Nanobody variants against the RimO TRAM domain

The target is the TRAM domain of ribosomal protein uS12 methylthiotransferase RimO from Gloeobacter violaceus.

Target sequence: ASQVGRVVPVLIEQENTQKKVWLGRSARFSPEIDGQVIVCGGAALNQLIPVRITAATPYDLCGEVFQ

Starting nanobody, numbered sequentially along the chain: QVQLQESGGGLVQAGGSLRLSCAASGRTSGILMMGWYRQAPGKEREFVATITSDGRPDYADSVKGRFTISRDNAKNTVYLQMNSLKPEDTAVYYCAAIVLESDHDHILVDDLTVYWGQGTQVTVSS

This is the structural model for those sequences.
Amino acid sequence: ASQVGRVVPVLIEQENTQKKVWLGRSARFSPEIDGQVIVCGGAALNQLIPVRITAATPYDLCGEVFQ
Amino acid sequence: QVQLQESGGGLVQAGGSLRLSCAASGRTSGILMMGWYRQAPGKEREFVATITSDGRPDYADSVKGRFTISRDNAKNTVYLQMNSLKPEDTAVYYCAAIVLESDHDHILVDDLTVYWGQGTQVTVSS
Repeated sequence: ASQVGRVVPVLIEQENTQKKVWLGRSARFSPEIDGQVIVCGGAALNQLIPVRITAATPYDLCGEVFQ
Repeated sequence: QVQLQESGGGLVQAGGSLRLSCAASGRTSGILMMGWYRQAPGKEREFVATITSDGRPDYADSVKGRFTISRDNAKNTVYLQMNSLKPEDTAVYYCAAIVLESDHDHILVDDLTVYWGQGTQVTVSS
């Protein structure tokens, strides 16, 4: 909820080529949040990139690559 | 439900240019990206370009430097400027909208719906 609009670092782990989104994890220290981040806007595997969060649930995030 | 209206296809000589348009209507607030895919006869549909709400583009390698995607957020419309066209660009071009349609505690790739337009033919003659 409070994450929407924030820019967070995301480690990109996979690409979904059909929907052209990337999947990653936030570089966070909260052990109870182990959710996935769906990233739009073109990313690269195994890179830590800034992502602006556009939607959030208690467990997962969605965002766009931030420049 | 999102409806996509494409226009701008046609026949053009190699080296020429075309500009495709796609207007989105209906329930557009959940659109994460819009973009273009293409399908030549006997081949799988392939990614061409996408653009996010913030205007960040992404391109297939085969079109980088020749194609430019852009958007007009006020009109919910995206454009594909295709320059330096080659016969291998011949295909049906489909507008796509990638929409998040989730109302539960998780956001999964399966919660993303892809809406497609009917397609517009682009033919590049040698």

Nothing here is measured in a lab: the structures and the effects of the edits are all computed predictions.

1. The first mutant carries D110N in CDR3, where the aspartate only grazes target K19. Predicted binding is weaker, so the starting design remains the baseline. The model cannot place this mutant reliably. Asparagine keeps the shape of aspartate but drops its charge, which suggests that attraction to the lysine matters even without close contact.

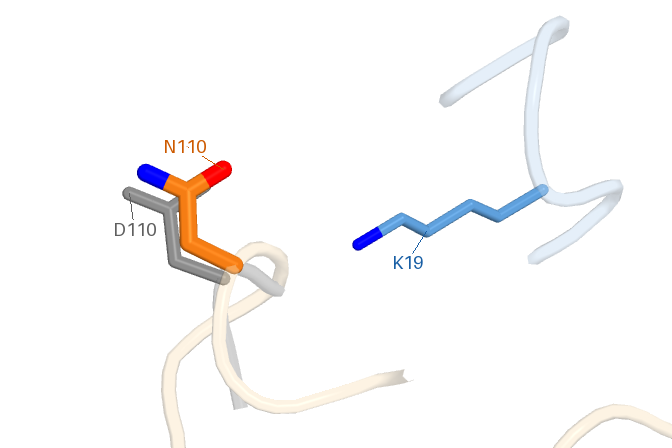
D110N beside target K19, with the old side chain in gray, the new one in orange and the target in blue. In every panel, a dashed line is a polar contact in that particular model; the text goes by what most predictions agree on, which may be fewer bonds.

2. V109Y changes a CDR3 valine that rests against target K19 and L23 and makes a backbone hydrogen bond to K19. The edit is predicted to be deleterious and is dropped. No dependable structure emerges, but a tyrosine ring may be too large to fit where the loop lies this close to the target.

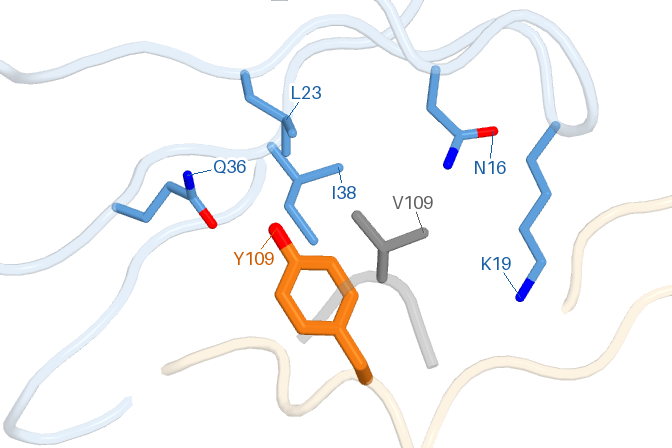
V109Y laid onto the baseline pose, with target N16, K19, L23, Q36 and I38.

3. H106Y replaces a CDR3 histidine that lies against target Y59 and hydrogen-bonds to target D60. Computed binding goes down, and the histidine stays. The mutant's position on the target is uncertain. In this sequence background, the loop may depend on contacts that the longer tyrosine cannot reproduce.

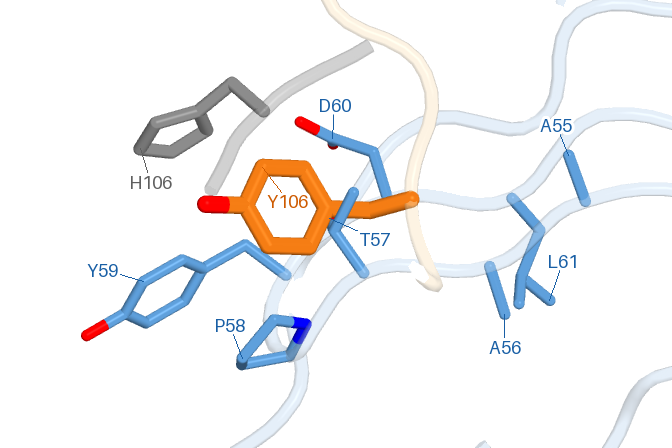
H106Y laid onto the baseline pose, with target residues A55 through L61.

4. In CDR2, D58G removes a side chain that forms a salt bridge with target K20 and touches target G42. This mutant is less likely to bind, by the model, and is set aside. It has no reliable pose. Losing the charge pair is the simplest explanation, though glycine may also loosen the backbone.

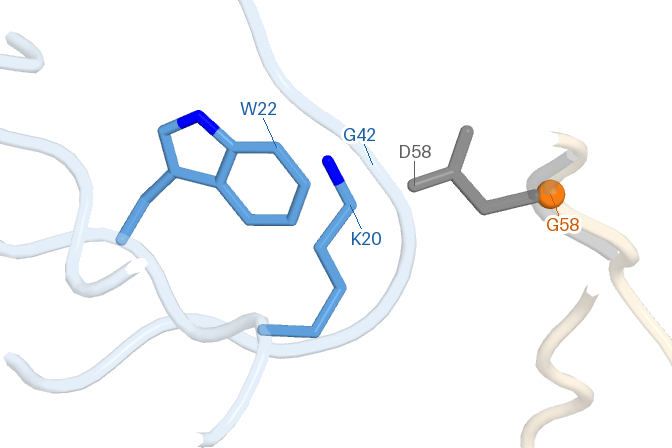
D58G laid onto the baseline pose, with target K20, W22 and G42.

5. D54Y and L108T come together. In CDR2, D54 forms a salt bridge with target R52 but also sits against the like-charged target E64, to which it makes a backbone hydrogen bond. In CDR3, L108 only brushes target I38. The modelled interaction gets stronger, and both edits enter the baseline. Y54 keeps the backbone bond and lies across target R52, T54 and E64, while T108 stays marginal. Elsewhere, binder I107 trades target A55 and A56 for I38, and binder L32 loses target C40. Replacing charge repulsion with broad ring contact plausibly helps, but neither edit is tested alone.

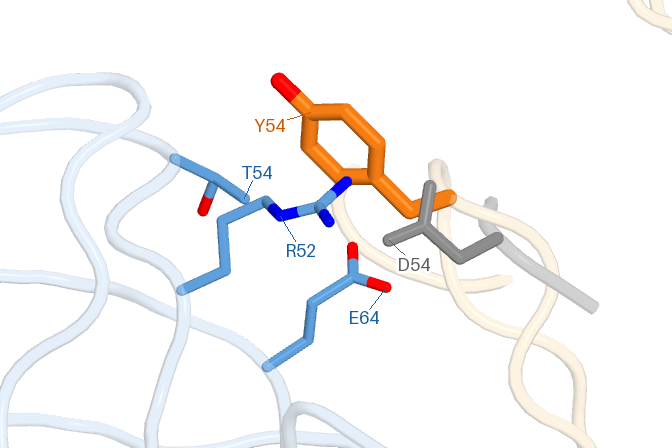
D54Y with target R52, T54 and E64.

6. The next mutant pairs L32H with R56L. L32 in CDR1 contacts target C62, while R56 in CDR2 lies against target G41 and V65 and hydrogen-bonds to the G41 backbone. Predicted binding is far weaker, and neither edit is kept. The model finds no convincing arrangement. A polar histidine may suit the cysteine surface poorly, but its effect cannot be separated from that of R56L.

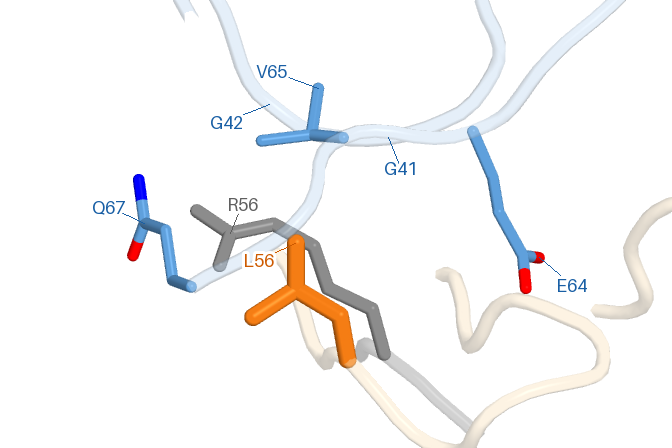
R56L with target G41, G42, E64, V65 and Q67.

7. I98L alters a residue at the start of CDR3 that scarcely reaches target K19. Computed binding goes up, making this the baseline. L98 now sits against K19, while binder V114 loses its contact with that lysine and binder I107 gains target C62. Moving the side-chain branch outward probably lets the same nonpolar bulk meet the lysine's hydrocarbon stem.

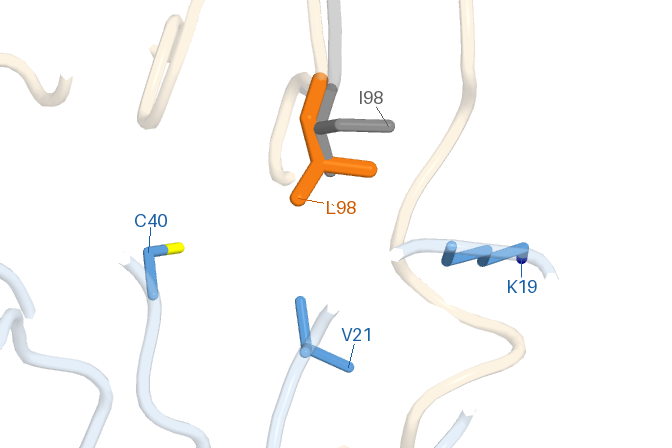
I98L with target K19, V21 and C40.

8. L100S puts a small polar residue in place of a CDR3 leucine that has only glancing contact with target A55 and C62. The edit is predicted to be strongly deleterious and is discarded. There is no trustworthy pose, and the leucine's sparse contacts do not explain so large an effect. It may support the shape of CDR3.

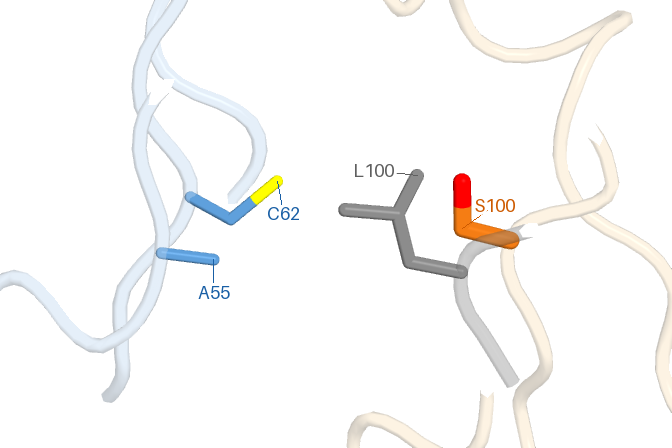
L100S with target A55 and C62.

9. L100R gives the same position, at the edge of target A55 and C62, a long, charged side chain. The modelled interaction gets much weaker, so L100 stays. Again the complex is poorly defined. With both small and large polar replacements disfavored, the leucine's hydrophobic character seems to matter more than its direct contacts imply.

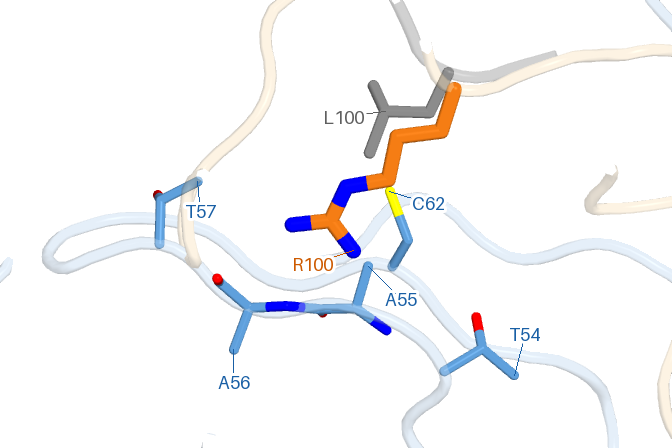
L100R laid onto the baseline pose, with target T54, A55, A56, T57 and C62.

10. R56A trims the CDR2 arginine that contacts target G41 and V65 and hydrogen-bonds to the G41 backbone. Predicted binding is stronger, and the edit joins the baseline. A56 only skims target V65 and Q67. Binder L32 and D58 regain contact with target C40 and G42, respectively, while binder D105 loses a backbone hydrogen bond with target Y59. Less bulk may let neighboring residues settle closer. Losing the arginine is therefore unlikely, by itself, to explain the L32H and R56L result.

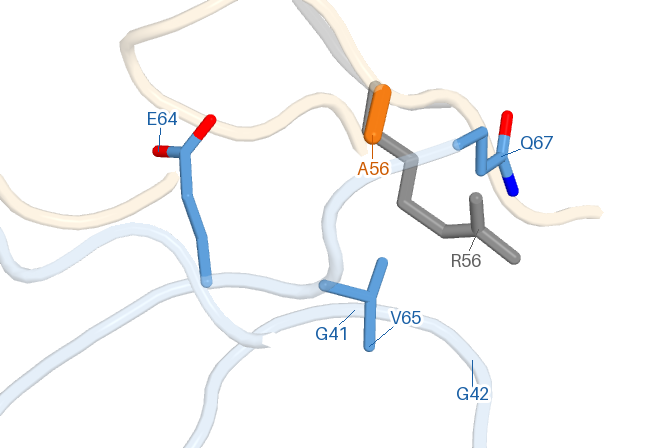
R56A with target G41, G42, E64, V65 and Q67.

11. I107F enlarges a CDR3 residue that nestles against target T57, D60 and C62, with a backbone hydrogen bond to D60. The edit is predicted to be neutral, and the baseline keeps isoleucine. F107 retains those contacts and adds target I38 and L61. Binder L32 gains target C62, while binder V109 no longer packs against target K19. The site appears to have room for a ring, but the extra contact brings no net gain.

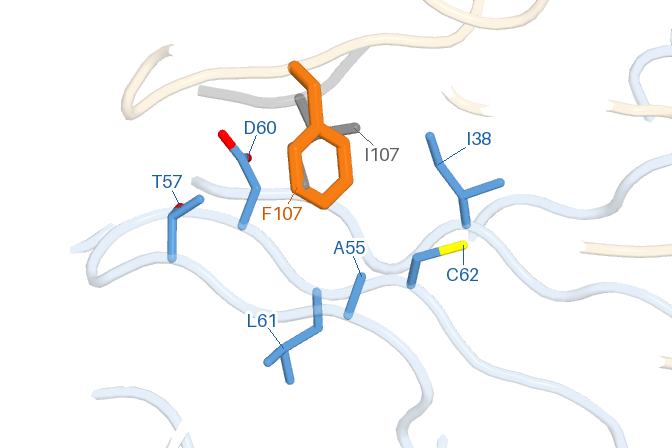
I107F with target I38, A55, T57, D60, L61 and C62.

12. G55L adds a side chain to a CDR2 glycine that hardly meets target E64. Computed binding is about the same, and the edit is not carried forward. L55 is just as peripheral to E64, probably because it points away from the interface.

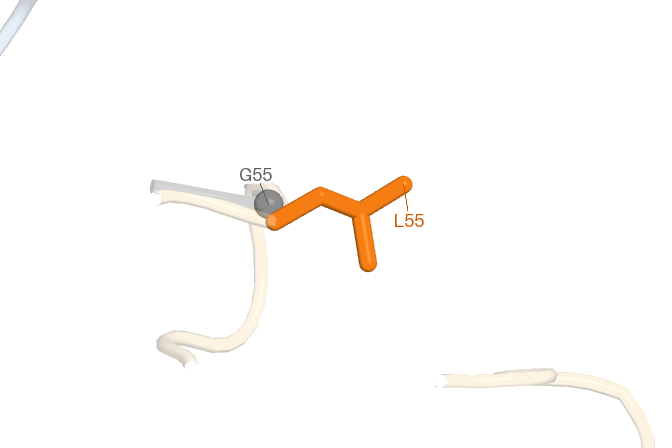
G55L, with no target residue close enough to be drawn.

13. L98P replaces the CDR3 leucine that leans on target K19. By the model, this mutant is much less likely to bind, and the baseline stands. Its contacts cannot be read with confidence. Proline shortens the side chain's reach and removes a backbone hydrogen-bond donor, so it may both lose the lysine contact and distort the base of the loop.

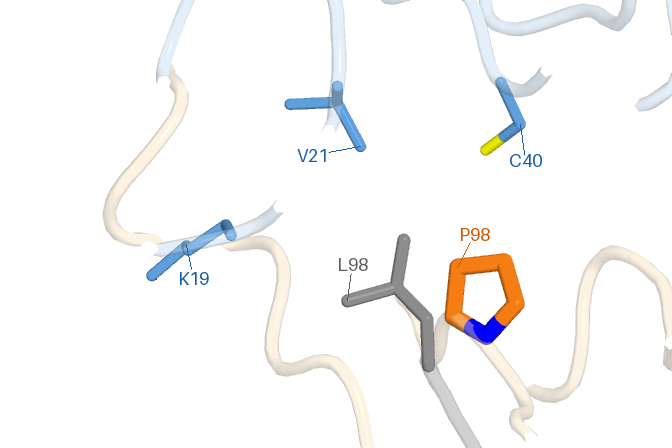
L98P with target K19, V21 and C40.

14. T52E changes a CDR2 threonine that fits against target C40 and E64 and hydrogen-bonds to E64. Computed binding goes down sharply, so the threonine is retained. The model settles on no clear pose. Glutamate would probably crowd this spot and put a negative charge beside the target's own.

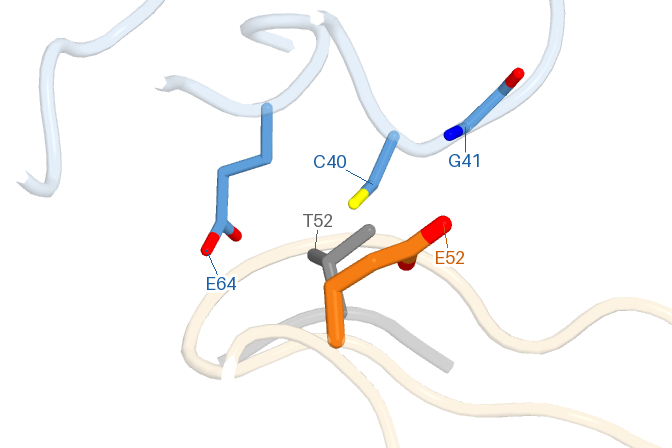
T52E with target C40, G41 and E64.

15. G55A adds just a methyl group to the CDR2 glycine on the fringe of target E64. The modelled interaction is essentially unchanged, and glycine stays. Binder A55 makes only faint contact with E64. Together with G55L, this suggests a tolerant position where a nonpolar side chain has little to engage.

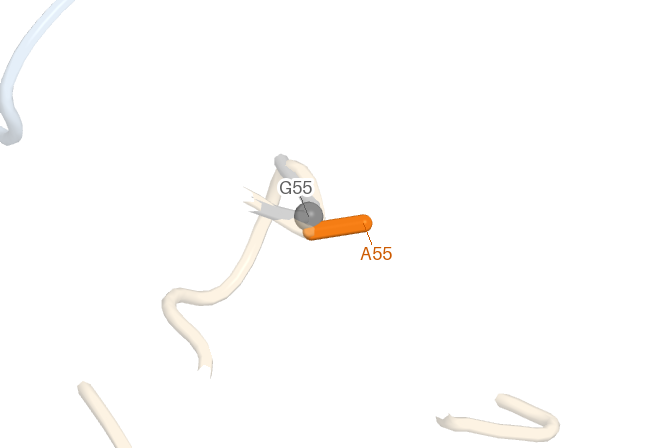
G55A, with no target residue near enough to show.

16. L98D places an acid where the CDR3 leucine meets target K19. Predicted binding is far weaker, and the edit is rejected. No reliable structure supports a salt bridge with the lysine. The edits at this position fit a need for nonpolar packing of the proper reach, and partly burying an aspartate would be costly.

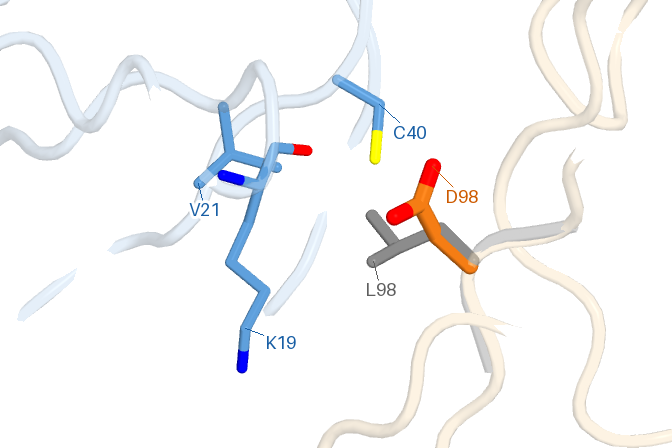
L98D laid onto the baseline pose, with target K19, V21 and C40.

17. S53K lengthens a CDR2 residue whose contact is a backbone hydrogen bond to target E64. The edit is predicted to be beneficial and becomes part of the baseline. K53 keeps that bond and adds no others, so the contacts do not explain the gain. Longer-range attraction between the lysine and E64 is one possibility.

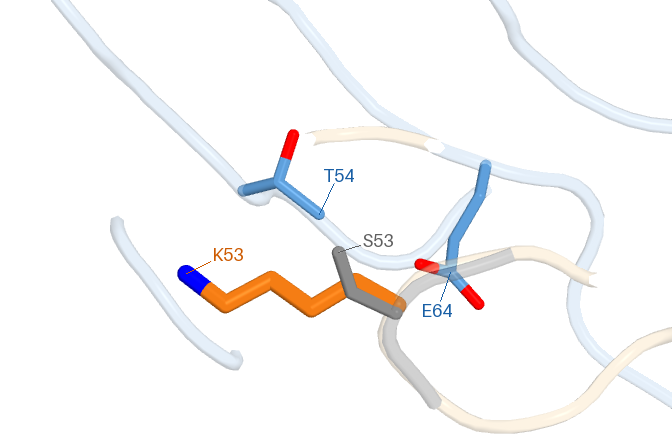
S53K with target T54 and E64.

18. H106Y is now made on the current baseline, where the CDR3 histidine still touches target Y59 and hydrogen-bonds to target D60. Predicted binding holds about level, and histidine is kept. Y106 gives up those interactions and only grazes target T57 and D60. The same edit is predicted to be deleterious in the starting design, so the intervening edits may make the interface less reliant on this histidine.

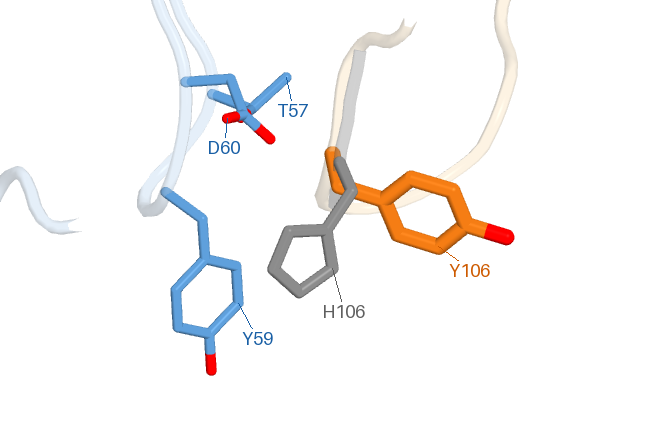
H106Y with target T57, Y59 and D60.

The best design is mutant 17, which carries S53K, D54Y, R56A, I98L and L108T. Its predicted binding is far stronger than that of the starting design, and its interface is modelled with confidence.

Final sequence: QVQLQESGGGLVQAGGSLRLSCAASGRTSGILMMGWYRQAPGKEREFVATITKYGAPDYADSVKGRFTISRDNAKNTVYLQMNSLKPEDTAVYYCAALVLESDHDHITVDDLTVYWGQGTQVTVSS

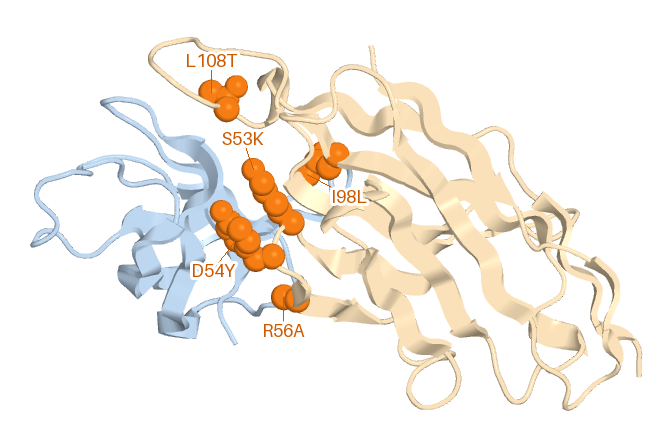
The final complex, with the target in pale blue, the binder in pale orange and the side chains that differ from the start as orange spheres.

The predictions favor a binder whose CDR2 fits closely around target E64. That means a compact hydrogen-bonding threonine at binder position 52, backbone bonds from 53 and 54, and lysine over serine at 53. Tyrosine at 54 covers target R52, T54 and E64, although its benefit is seen only together with L108T. Alanine is preferred to arginine at 56, and aspartate at 58 pairs with target K20, which framework F47 also contacts. In CDR1, nonpolar L32 and M33 cover target C40, with L32 also reaching C62.

In CDR3, the predictions favor leucine at 98 against target K19, leucine at 100, a compact valine at 109 and an acid at 110. Binder residues 105 to 107 follow the target loop from T57 to D60, and position 107 accepts either isoleucine or phenylalanine. Binder V109 and L112 hold target K19 through backbone hydrogen bonds, and L112 also rests on target V21 and I38.

By the model, the edits to avoid are an acid at binder position 52 or 98, proline at 98, polar residues at 100, a large ring at 109, and loss of the charge at 58 or 110. L32H with R56L is also disfavored as a pair. Position 55 tolerates alanine or leucine without gain, and histidine is the safer choice at 106 because tolerance for tyrosine depends on the rest of the binder.